Engineer: The binder, a 94-residue helical minibinder, covers a patch of strands, loops and helices on small ribosomal subunit protein bS16 from Spirochaetota.

The target's sequence is MSTSMRLKRFGSKKRPYYRIVVMDSRQAPSSKTIDEVGQYHPVENKEKQVIVDAAKVKSWLAKGVQPSATVKQLLNKQGITIDRTVQE

The starting binder's sequence is DNEGFYTEERKKFIKKLKKYLKKQIKIMKKKAKKAVKKSKEVKDLYEEFKSKFSFAYTILSNKKMDQDDYELAVHLYELGEKIKKKLLKAIKKQ

Folding the sequences together gives this model.
């Protein structure tokens, strides 16, 4: 079972937003989401663009969930230390 | 695997867009240099523009980029272009 943390697109075609989700990384993107840990709203003001539950993110990272490179960049930009995602 | 995602056409487009994003950040940094010190509007617009283009660049530099990542990068580029237009107008006011 391979789990990953990645962005999943939502919203309308003119105003998309993204959720940061934990899900099975091998199959269809529409497959079951295990958890939602945040949102990214690229069209909002800087202060409102990123909503992250840091505790949930850190918990999943400690369990060895692999964030996509896009999620890594987003989390690093928010000050959540992604360099400490080394798995056991 | 994502070999079908990385066609030769897409690889070329990604390289070209990455070069453009990086060049435009440099150009706009020079154009905004003085006005950023004098105007919060210019400073905020520049930072928002740089944020969008830099994020797009980082996504496009990822070897394991998926389709959702790619679409986000293109969307960030488009948003950054709209912000660049506002930034240029704000710089002219200074």
């Amino acid at each position: 079972m391979s789990t990953s943390m990645r962005l999943k697109r939502f919203g309308s075609k003119k105003r998309p937003y993204y959720r940061i989700v934990v899900m099975d990384s091998r199959q269809a993107p529409s497959s079951k989401t295990i958890d939602e840990v945040g949102q990214y709203h690229p069209v909002e003001n800087k202060e409102k663009q990123v909503i992250v539950d840091a505790a949930k993110v850190k918990s999943w990272l400690a369990k060895g969930v692999q964030p996509s490179a896009t999620v890594k960049q987003l989390l690093n930009k928010q000050g959540i230390t992604i360099d400490r995602t080394v798995q056991e | 695997d994502n070999e079908g995602f990385y066609t030769e056409e897409r690889k070329k487009f990604i390289k070209k867009l990455k070069k453009y994003l990086k060049k435009q950040i440099k150009i706009m940094k020079k154009k905004a240099k003085k006005a950023v010190k004098k105007s919060k509007e210019v400073k905020d617009l520049y930072e928002e523009f740089k944020s969008k283009f830099s994020f797009a660049y980082t996504i496009l530099s990822n070897k394991k980029m998926d389709q959702d990542d790619y679409e986000l990068a293109v969307h960030l580029y488009e948003l950054g272009e709209k912000i660049k237009k506002k930034l240029l107008k704000a710089i002219k006011k200074q």

What holds them together?

Analyst: All structures and binding outcomes here are computed, not measured. The binder's second and third helices, with the loop between them, face the target. They meet its strand residues R9, P16, Y18 and Y40, loop residues P42 and V43, and a helical stretch from A69 to K77.

Engineer: Suppose E48K and F55E go into the binder's second helix. What happens?

Analyst: Binding would likely weaken greatly, and no reliable placement emerges. E48 only grazes the target's Q49, but F55 nestles among its Y40, T70, Q73 and L74. Putting a charge in that partly nonpolar site is the likelier cause, though the substitutions come together.

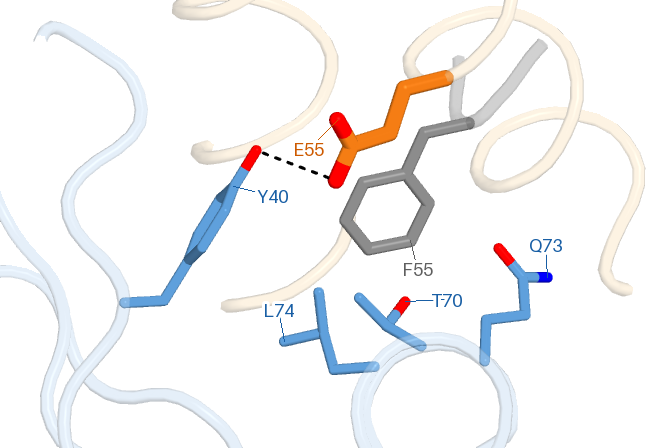
F55E beside the target's Y40, T70, Q73 and L74, with the old side chain gray, the new one orange and target residues blue. Throughout, dashed lines are the polar contacts of just the one model drawn; the text counts only contacts that most of the models share.

Engineer: Gain, loss or no change from E48V, I59T, D68M and L79N?

Analyst: A large predicted loss, with no dependable pose. I59 rests on the target's T70 and L79 on its P42 and V43, so making both polar plausibly weakens the packing. E48 and D68 make only marginal contact. The starting design stays.

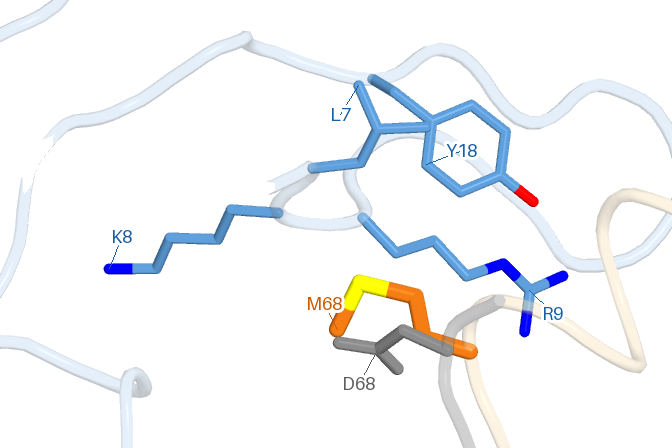
D68M near the target's L7, K8, R9 and Y18.

Engineer: What is the expected outcome of T58S with L72I?

Analyst: Likely improved binding. In the second helix, S58 keeps threonine's contact with the target's Q73 and adds a hydrogen bond. In the third, I72 meets the target's L7, Y18 and T70, where leucine met Y18 and Y40. The binder's D68 gains a salt bridge to the target's R6, while its E71 loses one to R9. Either substitution could be responsible, and both enter the best design so far.

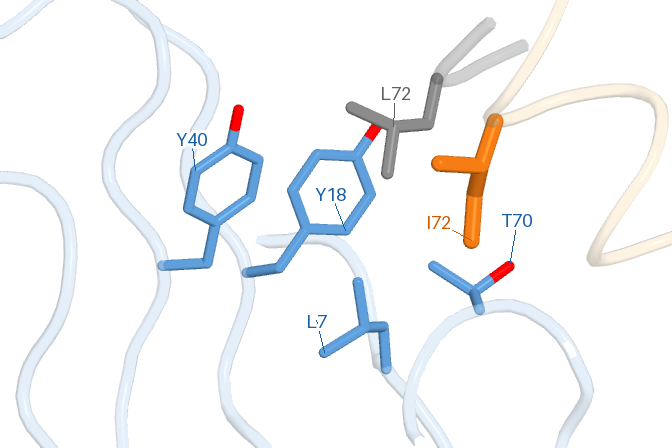
L72I among the target's L7, Y18, Y40 and T70.

Engineer: Suppose we add M65R and L76Y.

Analyst: Binding would probably fall sharply, and the variant finds no convincing position. M65, in the loop, just brushes the target's A69, while L76 lies against its Y40. Tyrosine may be too bulky there, or arginine unwelcome near a basic surface.

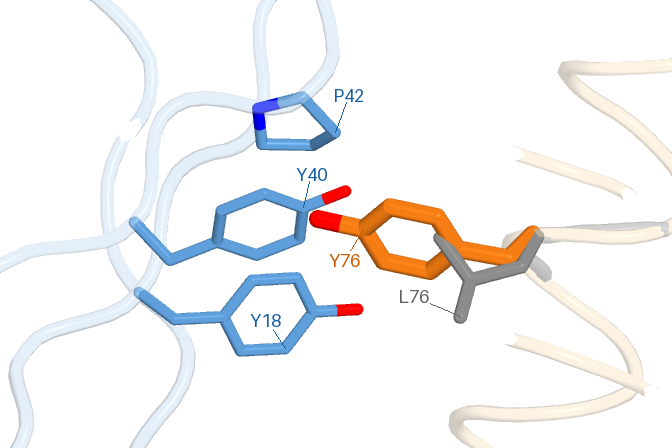
L76Y, laid onto the earlier design's pose, near the target's Y18, Y40 and P42.

Engineer: Gain or loss from E48I, S58D, K64R and L76F?

Analyst: A large loss is predicted, leaving the pose uncertain. Isoleucine cannot keep the hydrogen bond E48 now makes to the target's Q49, and aspartate changes the partner of its Q73. K64 has no lasting contact. Another ring at binder position 76 makes crowding a suspect, without proving it.

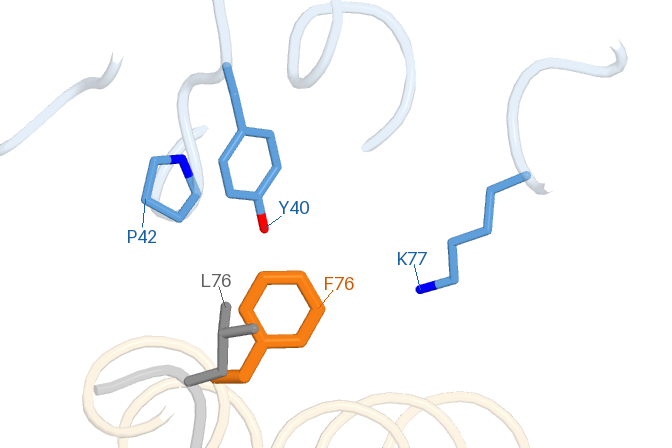
L76F near the target's Y40, P42 and K77.

Engineer: How should S58E, I72Y, H75M and L76Y compare with the best design so far?

Analyst: Binding is likely much impaired, with no trustworthy placement. Methionine gives up H75's hydrogen bond to the target's Y18, and glutamate lengthens the side chain facing its Q73. Two tyrosines a helical turn apart may also overfill the space against the target's strands.

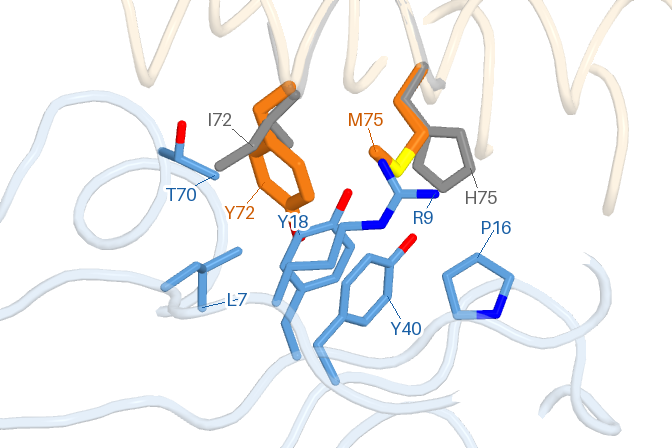
I72Y and H75M, laid onto the earlier design's pose, near the target's L7, R9, P16, Y18, Y40 and T70.

Engineer: Suppose the binder takes Y6F, E48Q, K52I and H75E.

Analyst: Binding would likely improve. E75 keeps histidine's hydrogen bond to the target's Y18 and adds a salt bridge to its R9. I52 gives up lysine's hydrogen bond to the backbone of the target's P42, but offers that proline's ring a nonpolar partner. Q48 loses the bond to the target's Q49, and binder position 6 stays out of contact. Credit cannot be divided, and all four are carried forward.

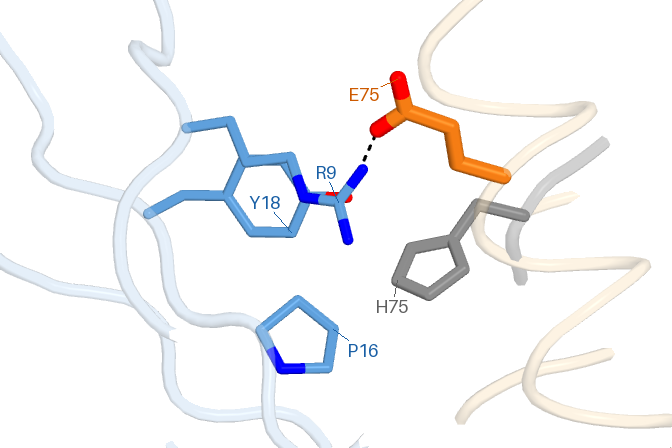
H75E beside the target's R9, P16 and Y18.

Engineer: Gain, loss or no change from E47T, F55Y, D66N and L79Y?

Analyst: A large expected loss. Y55 fills roughly the old site and hydrogen-bonds to the backbone of the target's T70, while Y79 keeps leucine's partners, and E47 had little contact to lose. Neutral N66, however, drops the loop's salt bridge to the target's R6. That may matter, as may accommodating the tyrosines.

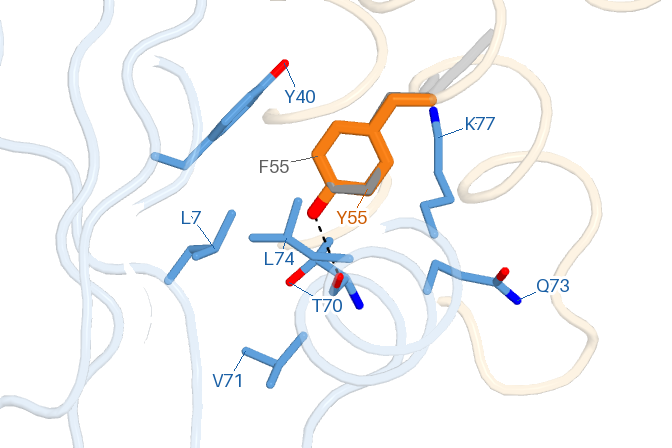
F55Y among the target's Y40, T70, Q73, L74 and K77.

Engineer: What is expected of I52K with E75F?

Analyst: Likely far weaker binding. K52 only skims the target's P42, where isoleucine sat firmly. F75 reaches the target's P16, P42 and V43 but abandons the bonds to R9 and Y18. The added nonpolar contact apparently fails to cover these losses.

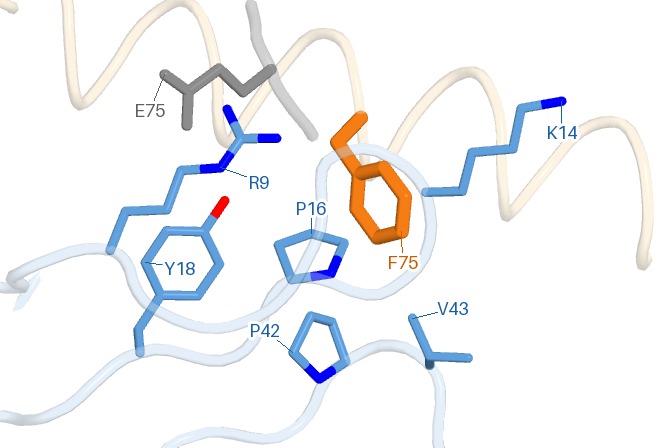
E75F near the target's R9, P16, Y18, P42 and V43.

Engineer: Suppose we introduce E9D, N62D, I72L and E75Y.

Analyst: Binding would probably weaken greatly, and the pose shifts. L72 returns to the target's Y18 and Y40, and Y75 leaves its R9 for P16, P42 and V43. The binder's E71 takes over that salt bridge, but its S51 and I52 lose their hold. D62 still touches the target's A69, and binder position 9 makes no contact, so the third-helix substitutions look the likelier cause.

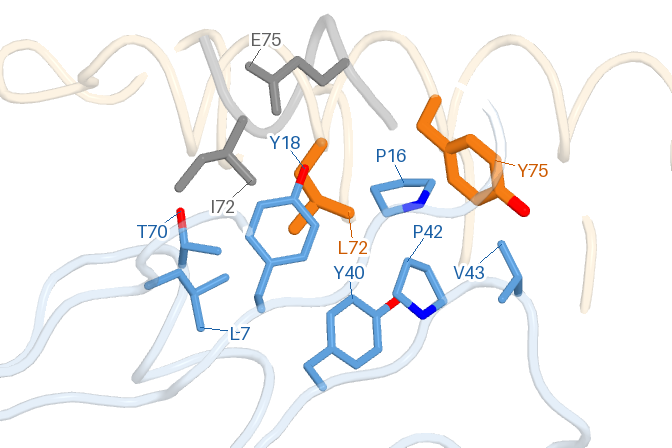
I72L and E75Y near the target's L7, P16, Y18, Y40, P42, V43 and T70.

Engineer: Gain, loss or no change from D1S and R10I?

Analyst: A predicted gain. Neither position, at the binder's N-terminus and in its first helix, holds a steady target contact before or after, so the contacts do not explain it. Both join the best design so far.

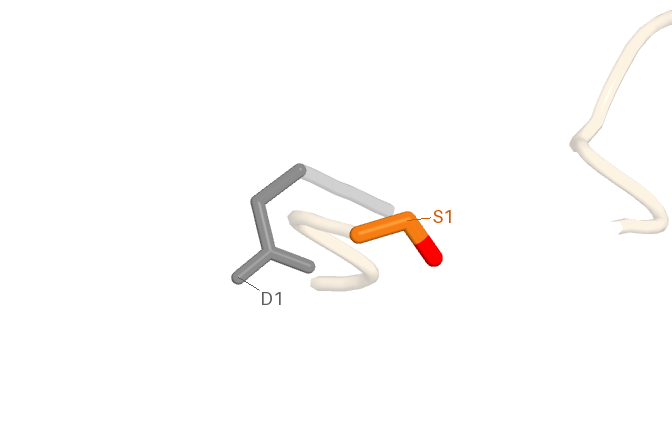
D1S, with no target residue close enough to be drawn.

Engineer: How should D44S, S58D, I59L and E75R fare?

Analyst: Binding is likely comparable. D58 forms a salt bridge with the target's K77, and L59 extends the contact at its T70 to A69 and Q73. R75 replaces a salt bridge with a like charge beside the target's R9, while S44 remains peripheral. Gains and losses may cancel, so E75 appears replaceable in some settings. The variant is not kept.

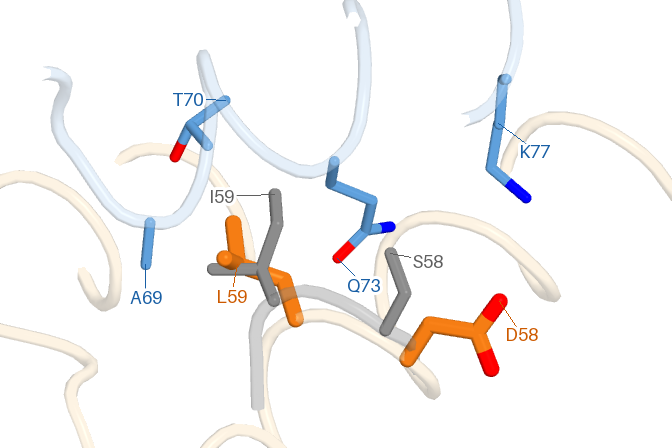
I59L and S58D beside the target's A69, T70, Q73 and K77.

Engineer: Suppose N62M and E75M go in together.

Analyst: Binding would probably weaken. M62 spreads from the target's A69 to its K72 and Q73. M75 still touches the target's Y18, but can supply neither glutamate's hydrogen bond nor its charge. Those polar bonds may be worth more than the extra packing.

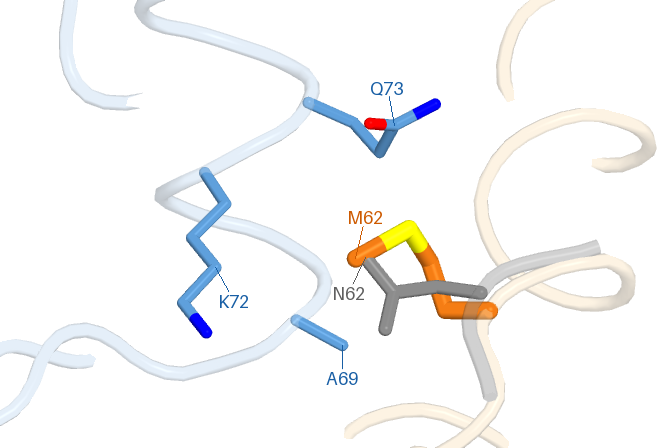
N62M beside the target's A69, K72 and Q73.

Engineer: Gain or loss from I52T, D66N, D69L and I72V?

Analyst: A large predicted loss, with no settled pose. The binder's D69 hydrogen-bonds to both side chain and backbone of the target's T70, which leucine's side chain cannot do. D66N removes the charge facing the target's R6, and the other substitutions shrink the side chains against its P42 and T70. Any could contribute.

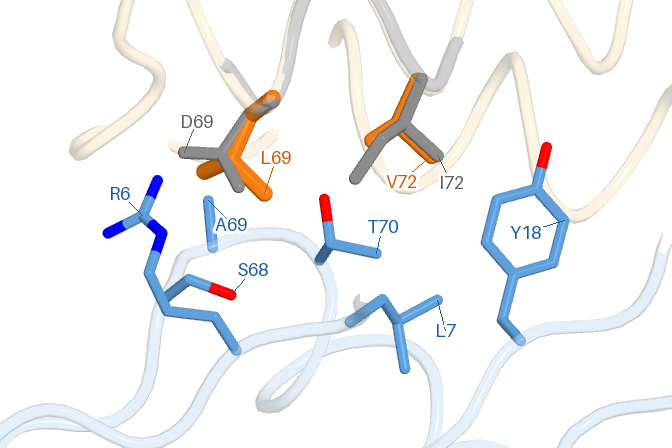
D69L and I72V, laid onto the earlier design's pose, near the target's R6, L7, Y18, S68, A69 and T70.

Engineer: What is the outlook for D66E with L76F?

Analyst: Likely impaired binding. E66 keeps the charge yet loses the salt bridge to the target's R6, suggesting that length matters too. F76 presses more closely on the target's Y18 and Y40 than leucine does, while the neighboring binder residue E75 loses its bridge to R9, perhaps displaced by the ring.

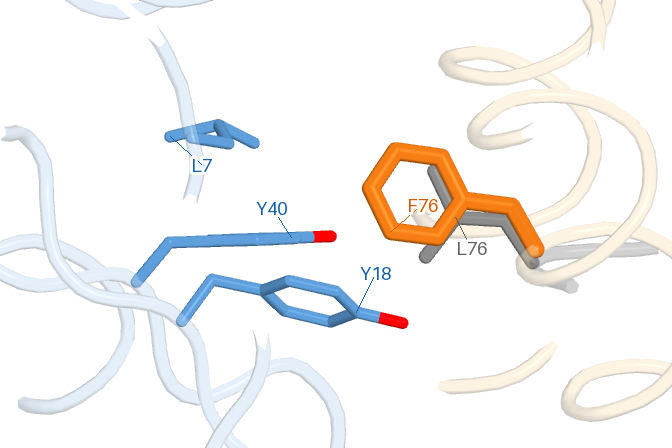
F76, from the L76F substitution, beside the target's L7, Y18 and Y40.

Engineer: Suppose E75F is paired with I52N.

Analyst: Binding would probably weaken. N52 trades nonpolar contact with the target's P42 for a hydrogen bond to its backbone. F75 lies against the target's R9, P16 and Y18 without glutamate's polar bonds, and the binder's S51 loses its bond to K77. The drop is smaller than with I52K, hinting that asparagine suits this position better than lysine.

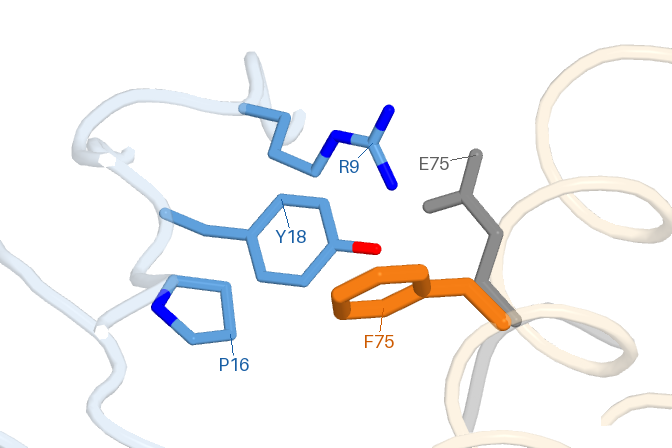
E75F beside the target's R9, P16 and Y18.

Engineer: Gain, loss or no change from S58N and D69Y?

Analyst: A large expected loss. N58 stays against the target's Q73. Y69 touches more of the target and hydrogen-bonds to its S68 and the backbone of L7, but forfeits the bonds to T70. The binder's S51, N62 and D68 lose contacts as well, so the larger ring may unsettle the fit.

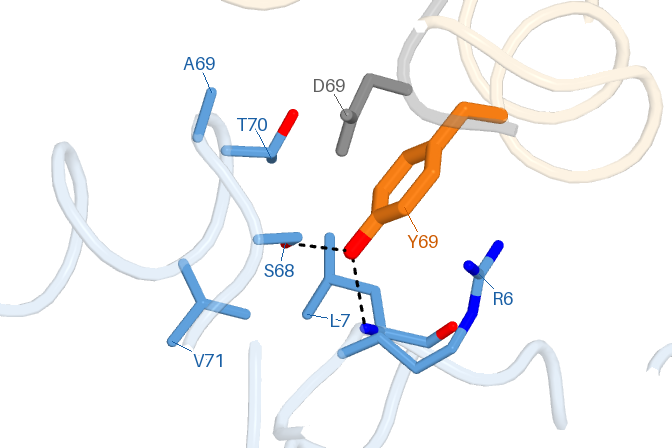
D69Y among the target's R6, L7, S68, A69 and T70.

Engineer: How should N62D and K64D compare with the best design so far?

Analyst: Binding is likely comparable. Both loop aspartates form salt bridges with the target's K72, and D62 keeps the contact with its A69 while adding a hydrogen bond to Q73. Exposed charge pairs may barely repay the loss of surrounding water. Neither substitution is kept.

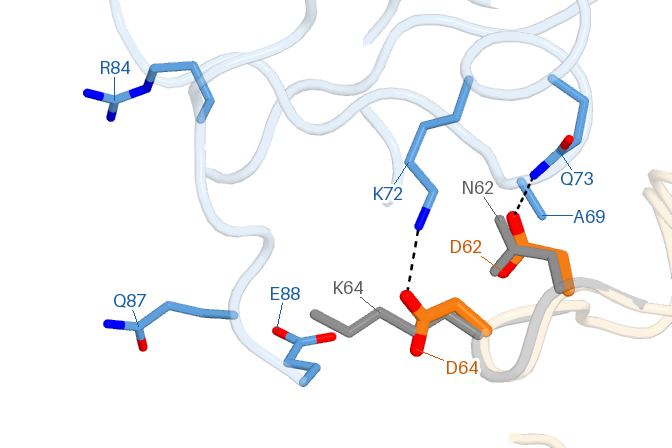
N62D and K64D near the target's A69, K72 and Q73.

Engineer: Which design comes out best overall?

Analyst: The one carrying D1S, Y6F, R10I, E48Q, K52I, T58S, L72I and H75E. Its modelled interface is confident, and it is predicted to bind far better than the start.

Its sequence is SNEGFFTEEIKKFIKKLKKYLKKQIKIMKKKAKKAVKKSKEVKDLYEQFKSIFSFAYSILSNKKMDQDDYEIAVELYELGEKIKKKLLKAIKKQ

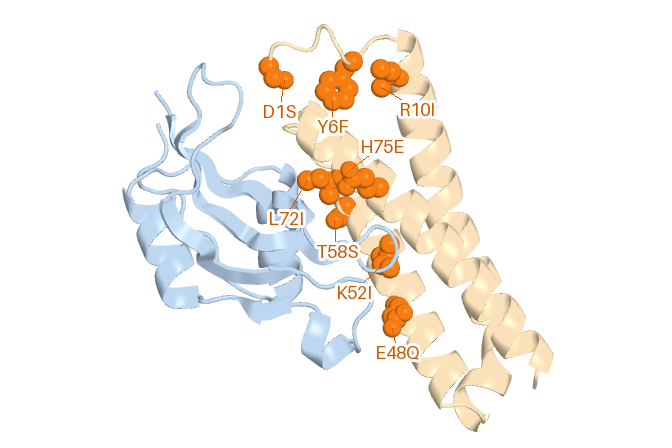
The final complex, with the target pale blue, the binder pale orange and side chains that differ from the start as orange spheres.

Engineer: What does this target want from a binder?

Analyst: The predictions favor a nonpolar center: the binder's F55 among the target's Y40, T70, Q73 and L74, I59 and I72 against its T70, I52 against its P42, and L79 across its P16, P42 and V43.

Around that, they favor well-placed polar groups: the binder's D66 and D68 at the target's R6, D69 at its T70, E75 at its R9 and Y18, S51 at its K77, and a compact residue such as S58 beside its Q73. Extra acids facing the target's K72 bring no predicted benefit.

They disfavor rings at binder positions 69, 72, 76 and 79, replacing E75 with an aromatic or methionine, polar replacements at 52 and 55, and altering D66. Since substitutions always come in groups, these are trends, not isolated effects. In these predictions, added contact seldom pays when it costs an established salt bridge or hydrogen bond.